Changing a minibinder against RidA

The target was the enamine deaminase RidA from Actinomycetes, a member of the YjgF/YER057c/UK114 family. The site combined one face of a helix with nearby loops, and the binder was a helical protein of 92 residues.

Target sequence: MPTTETSGTTRINPSSWNLALGFDQAQLRPAPTRLLTCAGQGSVDRDGRLVHEGDVTAQIALAVENVEDLLHRAGMDLGDVLQLTVHATDVDAVLAGYGLIAERFAPATPPATLVGVARLAVPGMLVEITATAGR

Starting binder sequence: HLRELFRELFERLEEAAEKFRRGEIDAKTLLDIMAEDLLEAREYADKDRRSRRIFRLMQRAFYIMMAAELSGNDEEVYHSAKDFIDEFRRSQ

Predicted starting complex, target first:
Amino acid sequence: MPTTETSGTTRINPSSWNLALGFDQAQLRPAPTRLLTCAGQGSVDRDGRLVHEGDVTAQIALAVENVEDLLHRAGMDLGDVLQLTVHATDVDAVLAGYGLIAERFAPATPPATLVGVARLAVPGMLVEITATAGR
Amino acid sequence: HLRELFRELFERLEEAAEKFRRGEIDAKTLLDIMAEDLLEAREYADKDRRSRRIFRLMQRAFYIMMAAELSGNDEEVYHSAKDFIDEFRRSQ
């Protein structure tokens, strides 16, 4: 069988409940030579205007695309993400759509947190994704 | 064989979904069965595009079902599982 790790990353999962969810409880990686920290990314266009109002699935997709754009501009990709935090105004709605996030970050499956908030700063924003990456 | 594996996974899931509809198992048990199937499917997701697509669809359905279970919406848990099973059968 091929190994699942060739990058020096050690996946730490004291239990198995999270494995079907597509994230690791912890990852121990060598220190990166370059660290990228991203501001939260949501469903906004190039002018910072909310798009896909009321459509949580489309907002998730664009939030991930905006994270990916930052990574590409830094010479990285989604596989370089070290940790995700996902903020949601409706946790159940974003959880139902979370497979879209999980598939984009597979097979790296970085540690992740989904947390509910009373509101996000941009009116109508339903989801905001904050990433840290390193290579 | 991958076709036989996925057929077995889906038959197992369909049986569990019907037991859930009949009240013989609870939503948490149905989700546990689906999680086991999803982990088994994950082992083969890199074999070809069809297996990767099936895994992705299964994972999306799992999240929908889990959100429904957490909100106490048993009807949605069943319908989400059924929709996924029906989609798999149409794609065979």

The binder's second helix lay against target loop residues L19 and A20, while its third ran across A20, L21 and the target helix from L95 to E103. Every structure and outcome here was computed, and none was confirmed by experiment. Each mutant was built on the best design so far and compared with it. Substitutions always refer to the binder.

Let's talk about R to K at position 60 with Y to H at position 63, both in the third helix. R60 had touched target G99 and L100 and formed a salt bridge with E103. Y63 had rested on target L21, L95, Y98 and G99, hydrogen bonding to the L21 backbone. The pair hurt predicted binding badly and left no reliable pose. Lysine kept the charge, so the smaller, more polar histidine was a plausible but unproven cause.

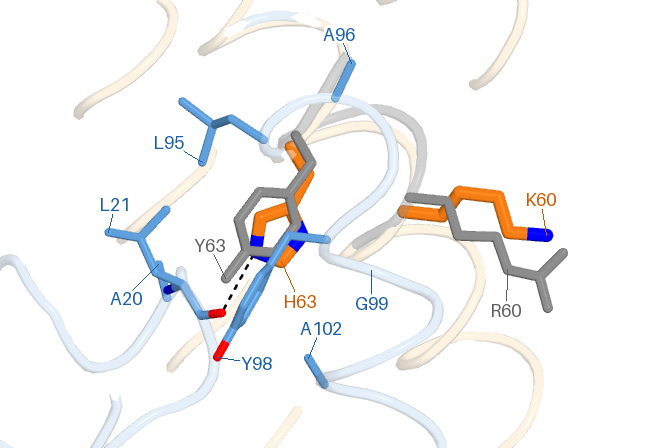
Y to H at 63 and R to K at 60 near target L21, L95, Y98 and G99, with old side chains gray, new ones orange and target residues blue. Here and below, any dashes link polar atoms that lie close in one sampled model; the text counts only contacts that most of the models share.

The next mutant combined L to F at position 39, which had touched target L19 and A20, with Y to V at position 63. When these entered the starting design, predicted binding declined sharply, and the binder could not be placed with confidence. Valine may have been too short to span the tyrosine's patch, though phenylalanine could also have crowded the loop.

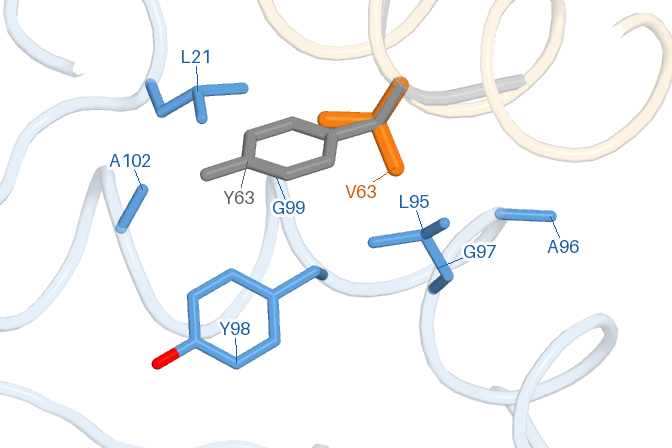
Y to V at 63, overlaid on the earlier pose, near target L21, L95, Y98 and G99.

F to S at position 62 came with S to N at position 71. F62 had covered target A20 and L21, while S71 only grazed D92. Predicted binding deteriorated severely, with no dependable pose. Losing a hydrophobic ring against the loop seemed the likelier cause.

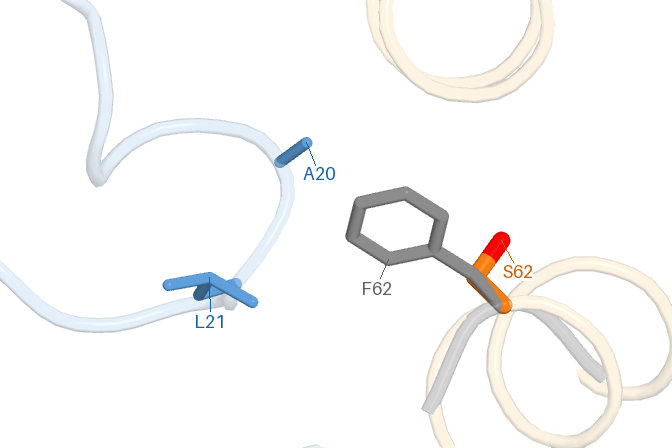
F to S at 62, overlaid on the earlier pose, beside target A20 and L21.

M to L at position 66 was paired with L to Y at position 70. M66 had touched target L21 and L95, and L70 had barely reached L95. Modelled engagement of the target intensified, and this became the best design so far. Both new residues sat against L95, although position 66 lost L21 and binder Q59 lost its hydrogen bond to the A20 backbone. Fuller burial of L95 may have outweighed those losses.

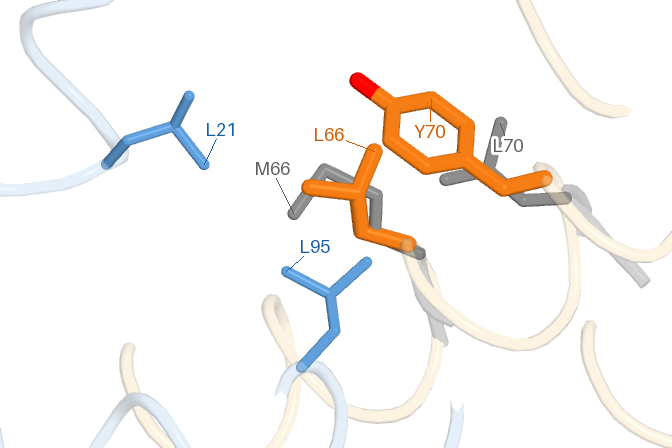
M to L at 66 and L to Y at 70, with target L21 and L95.

R to I at position 42, in the second helix, replaced an arginine that hydrogen bonded to the backbone of target L19. This mutant was predicted to bind about as well as the best design so far and was not kept. Isoleucine made no lasting contact. Binder Q59 regained its bond to A20 while F62 lost touch with that residue, so the arginine's bond was apparently dispensable or compensated for.

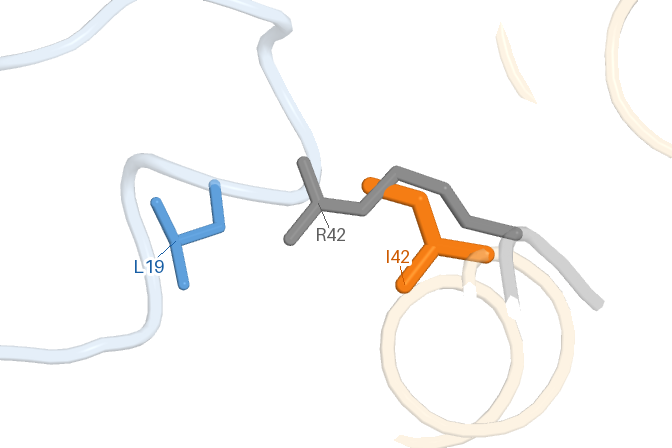
R to I at 42, beside target L19.

Consider Q to R at position 59, where glutamine had only brushed target A20, L21, G22, G99, A102 and E103. It hurt predicted binding greatly. R59 touched G99 and formed a salt bridge with E103, as did binder R56, but R60 lost its own bridge and L38 left A20. Competition among arginines for one glutamate may have unsettled the interface despite new contacts elsewhere.

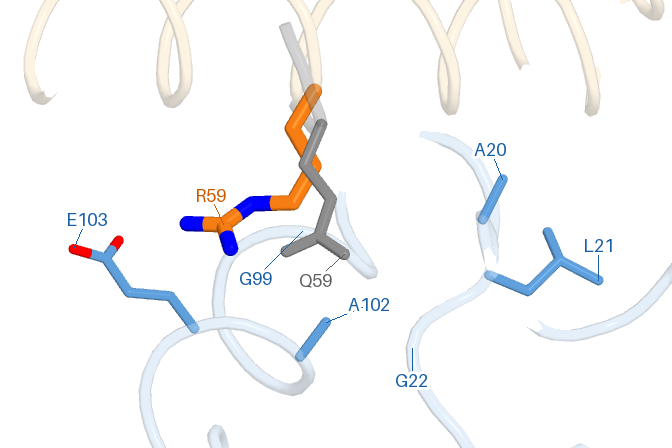
Q to R at 59, among target A20, L21, G22, G99, A102 and E103.

R to S at position 60 and F to W at position 62 replaced residues that had contacted target G99, L100 and E103, and A20 and L21, respectively. With both introduced, computed binding fell steeply. Tryptophan kept the loop contacts, but serine held nothing, and binder L38 again left A20. Binder R56 took over the bridge to E103, perhaps a poor replacement for R60, though the bulkier ring could share the blame.

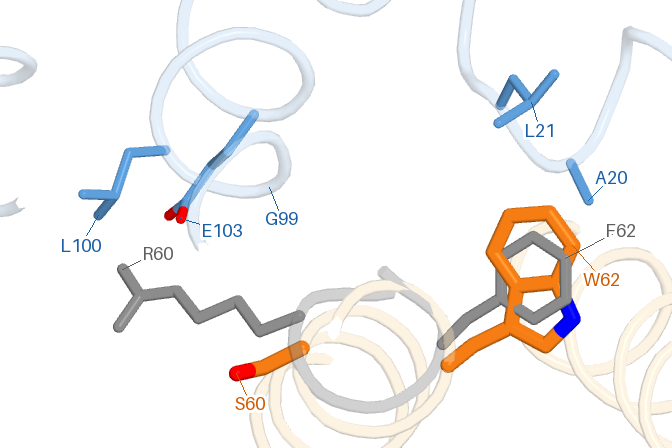
F to W at 62 and R to S at 60, with target A20, L21, G99, L100 and E103.

L to F at position 38, which had touched target A20, accompanied Y to Q at position 63, in the patch between L21 and the target helix. Predicted binding deteriorated greatly, and no trustworthy pose emerged. A flexible, polar glutamine probably suited that greasy surface poorly, but its effect was not isolated.

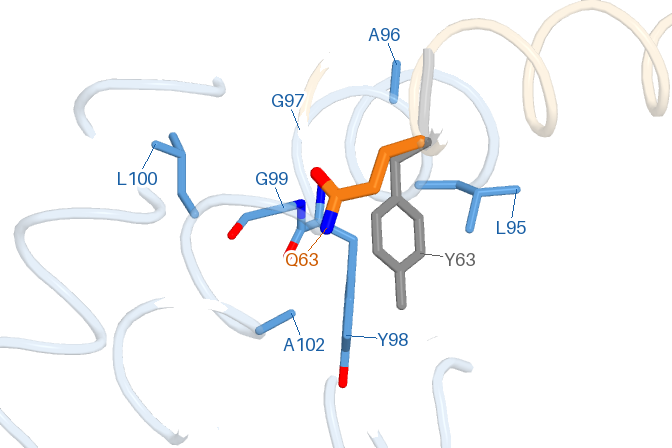
Y to Q at 63, overlaid on the earlier pose, near target L95, Y98 and G99.

I to L at position 64 came with A to L at position 67. I64 had touched target A96, and A67 both L95 and A96. Modelled engagement waned drastically, leaving the binder's placement uncertain. Alanine can fit where helices approach closely, and leucine at 67 may have forced them apart.

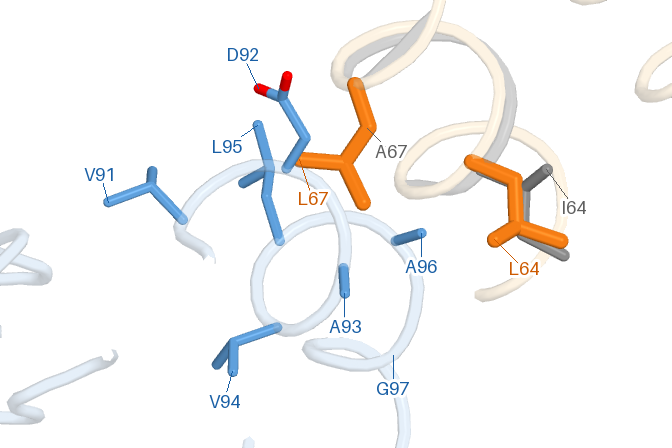
A to L at 67 and I to L at 64, overlaid on the earlier pose, facing target D92, L95 and A96.

Another mutant joined Y to S at position 63 with I to L at position 64, neighbors that had covered target L21, L95, A96, Y98 and G99. It was expected to bind far less avidly than the best design so far and had no convincing pose. Serine presumably left the ring's space empty, although leucine at 64 could not be cleared of blame.

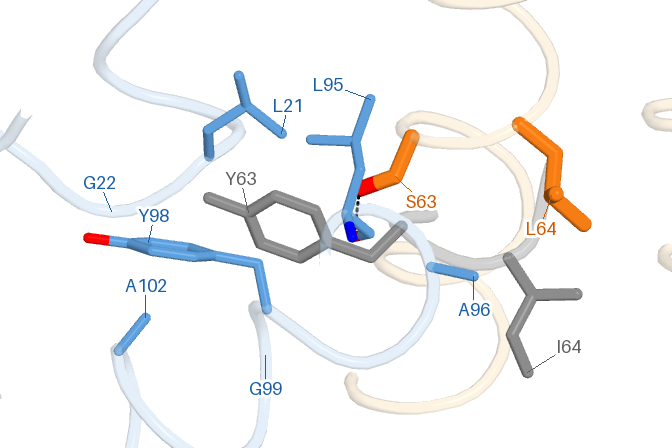
Y to S at 63 and I to L at 64, near target L21, L95, A96 and Y98.

Let's look at R to F at position 56, where arginine had leaned on target E103 without a salt bridge. It helped predicted binding and was carried forward. Phenylalanine kept E103 and also reached A106, while binder Q59 regained its bond to A20 and F62 lost that contact. The ring probably covered alanine and the carbon stem of glutamate better than a charged side chain had.

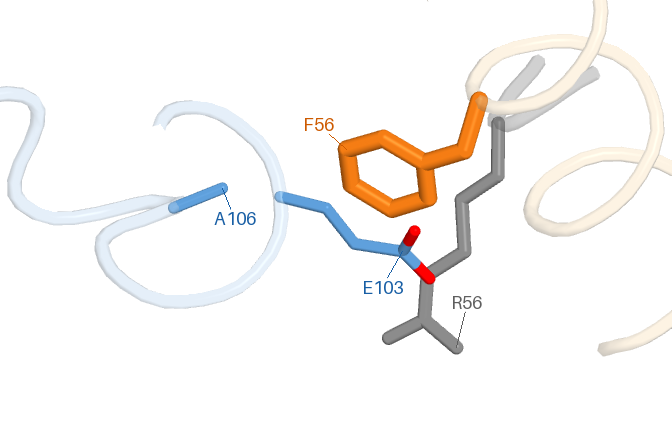
R to F at 56, beside target E103 and A106.

L to M at position 5 changed a first-helix residue with no regular target contact. When it was introduced, predicted binding held steady, and it was not retained. Methionine also stayed clear of the target, as suited a mild change away from the interface.

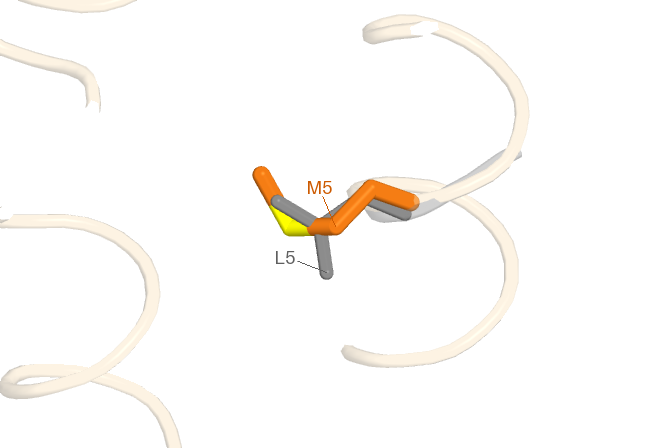
L to M at 5, with no target residue close enough to draw.

R to E at position 42 was combined with F to Q at position 56. R42 had bonded to the target L19 backbone, and F56 had covered E103 and A106. Computed binding deteriorated. Glutamate made no stable contact, and glutamine touched only E103. Since removing R42 had been tolerated earlier, losing the ring seemed the likelier reason, though the new negative charge might have contributed.

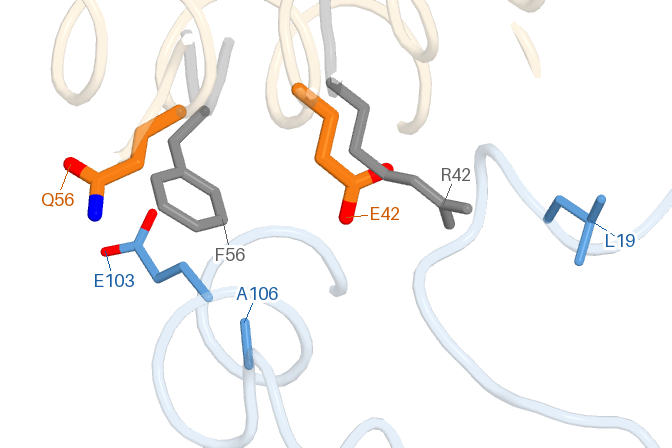
F to Q at 56 and R to E at 42, with target L19, E103 and A106.

A to S at position 35 came with R to K at position 53. A35 had just grazed target A20, and R53 had no persistent contact. Modelled engagement was essentially unchanged, and neither substitution was kept. Serine still only skimmed A20 and lysine found no partner, suggesting both positions were peripheral.

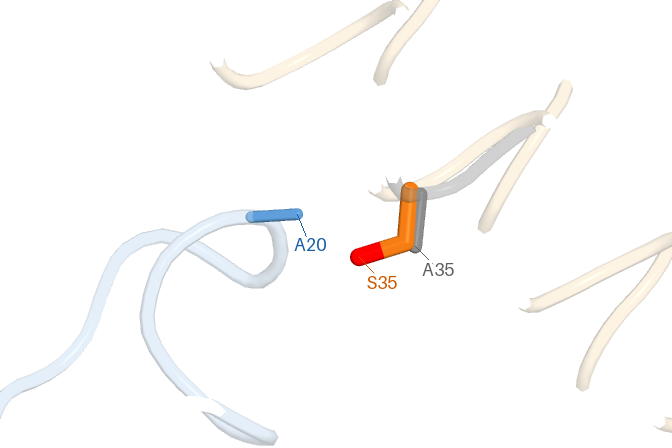
A to S at 35, near target A20.

R to Q at position 53, off the interface, accompanied R to I at position 60, where arginine had touched target G99 and L100 and bridged to E103. This mutant was predicted to bind less avidly than the best design so far. Glutamine made no lasting contact, and isoleucine kept only G99. The lost charge pair and shorter reach at 60 were the probable causes.

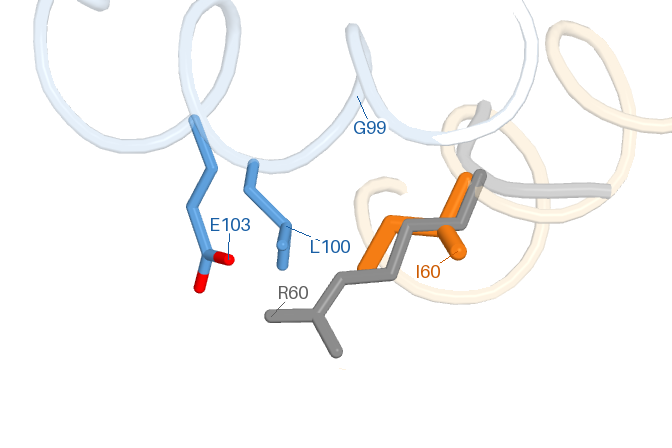
R to I at 60, with target G99, L100 and E103.

Consider Q to I at position 59 with Y to M at position 63. The old residues had hydrogen bonded to the backbone of target A20 and L21, respectively, with Y63 also covering its hydrophobic patch. The pair hurt predicted binding severely, and no pose was credible. Neither new side chain could make those bonds, and methionine lacked a flat ring, so either could have mattered.

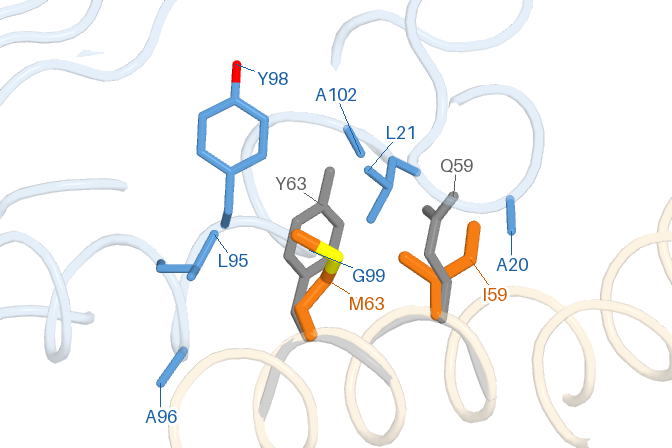
Y to M at 63 and Q to I at 59, overlaid on the earlier pose, near target A20, L21, L95 and Y98.

R to Y at position 42 and Y to F at position 63 replaced residues that had bonded to the backbone of target L19 and L21, respectively. When both were introduced, predicted binding improved, giving a new best design so far. F63 kept L21, L95, Y98 and G99 without the hydrogen bond. Y42 touched target M1, P2, L19 and A20 and hydrogen bonded to the backbone of M1 and T3, including a backbone-to-backbone bond with M1. Binder F55 gained A20, while L39 left the loop and R60 lost L100. Recruiting the target's N-terminus may explain the gain, but neither substitution was tested alone.

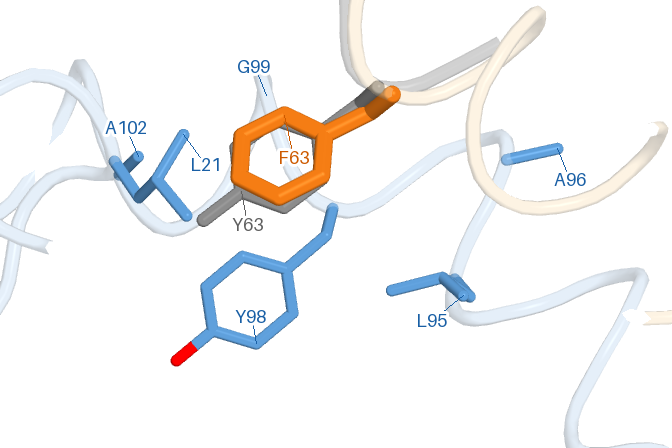
Y to F at 63, among target L21, L95, Y98 and G99.

R to K at position 22 and S to E at position 91 changed residues in the first and fourth helices, neither with a steady hold on the target. Predicted binding remained comparable, and the pair was dropped. The new side chains also stayed off the interface, which probably explained the result.

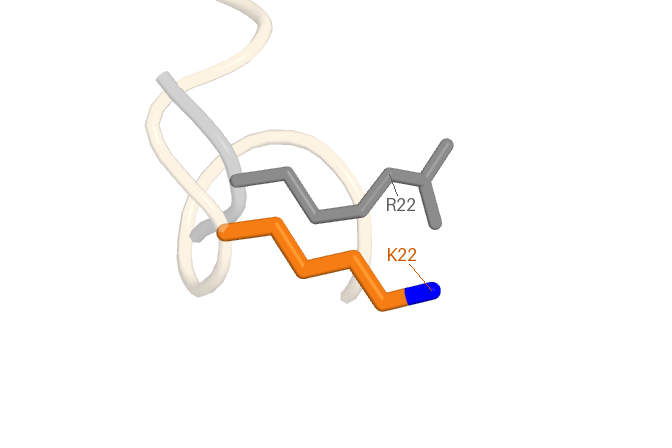
R to K at 22, with no target residue near enough to show.

The best design overall carried Y42, F56, F63, L66 and Y70. It had a confidently modelled interface and was predicted to bind far better than the start.

Final binder sequence: HLRELFRELFERLEEAAEKFRRGEIDAKTLLDIMAEDLLEAYEYADKDRRSRRIFFLMQRAFFIMLAAEYSGNDEEVYHSAKDFIDEFRRSQ

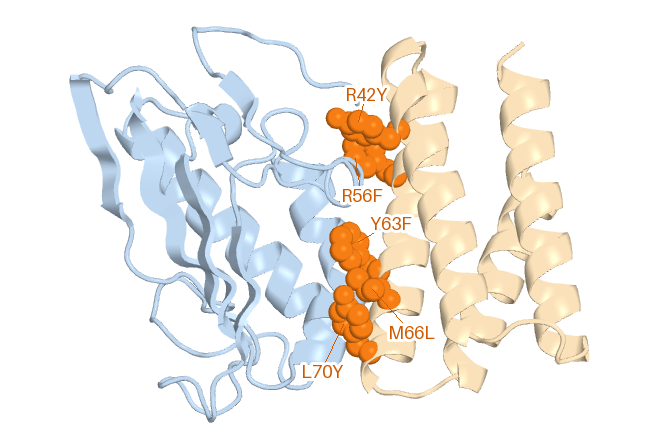
The final complex, with the target pale blue, the binder pale orange and side chains that differ from the start as orange spheres.

For this target, the predictions favored a hydrophobic core along the binder's third helix. Position 63 wanted tyrosine or phenylalanine against target L21, L95, Y98 and G99. Every mutant with another residue there lost a reliable pose, though each carried a second substitution. Around it, the favored arrangement was F62 on target L21, I64 on A96, a small A67 against the target helix, and L66 with Y70 over L95.

At the edges, the predictions favored R60 paired with target E103, Q59 toward the A20 backbone, and F56 over E103 and A106. Tyrosine at 42, accompanied by F63, extended the interface to the target's N-terminus. They argued against another arginine at 59 and, less directly, against shrinking 60, 62 or 63 or enlarging 67. Substitutions away from the interface offered no predicted gain.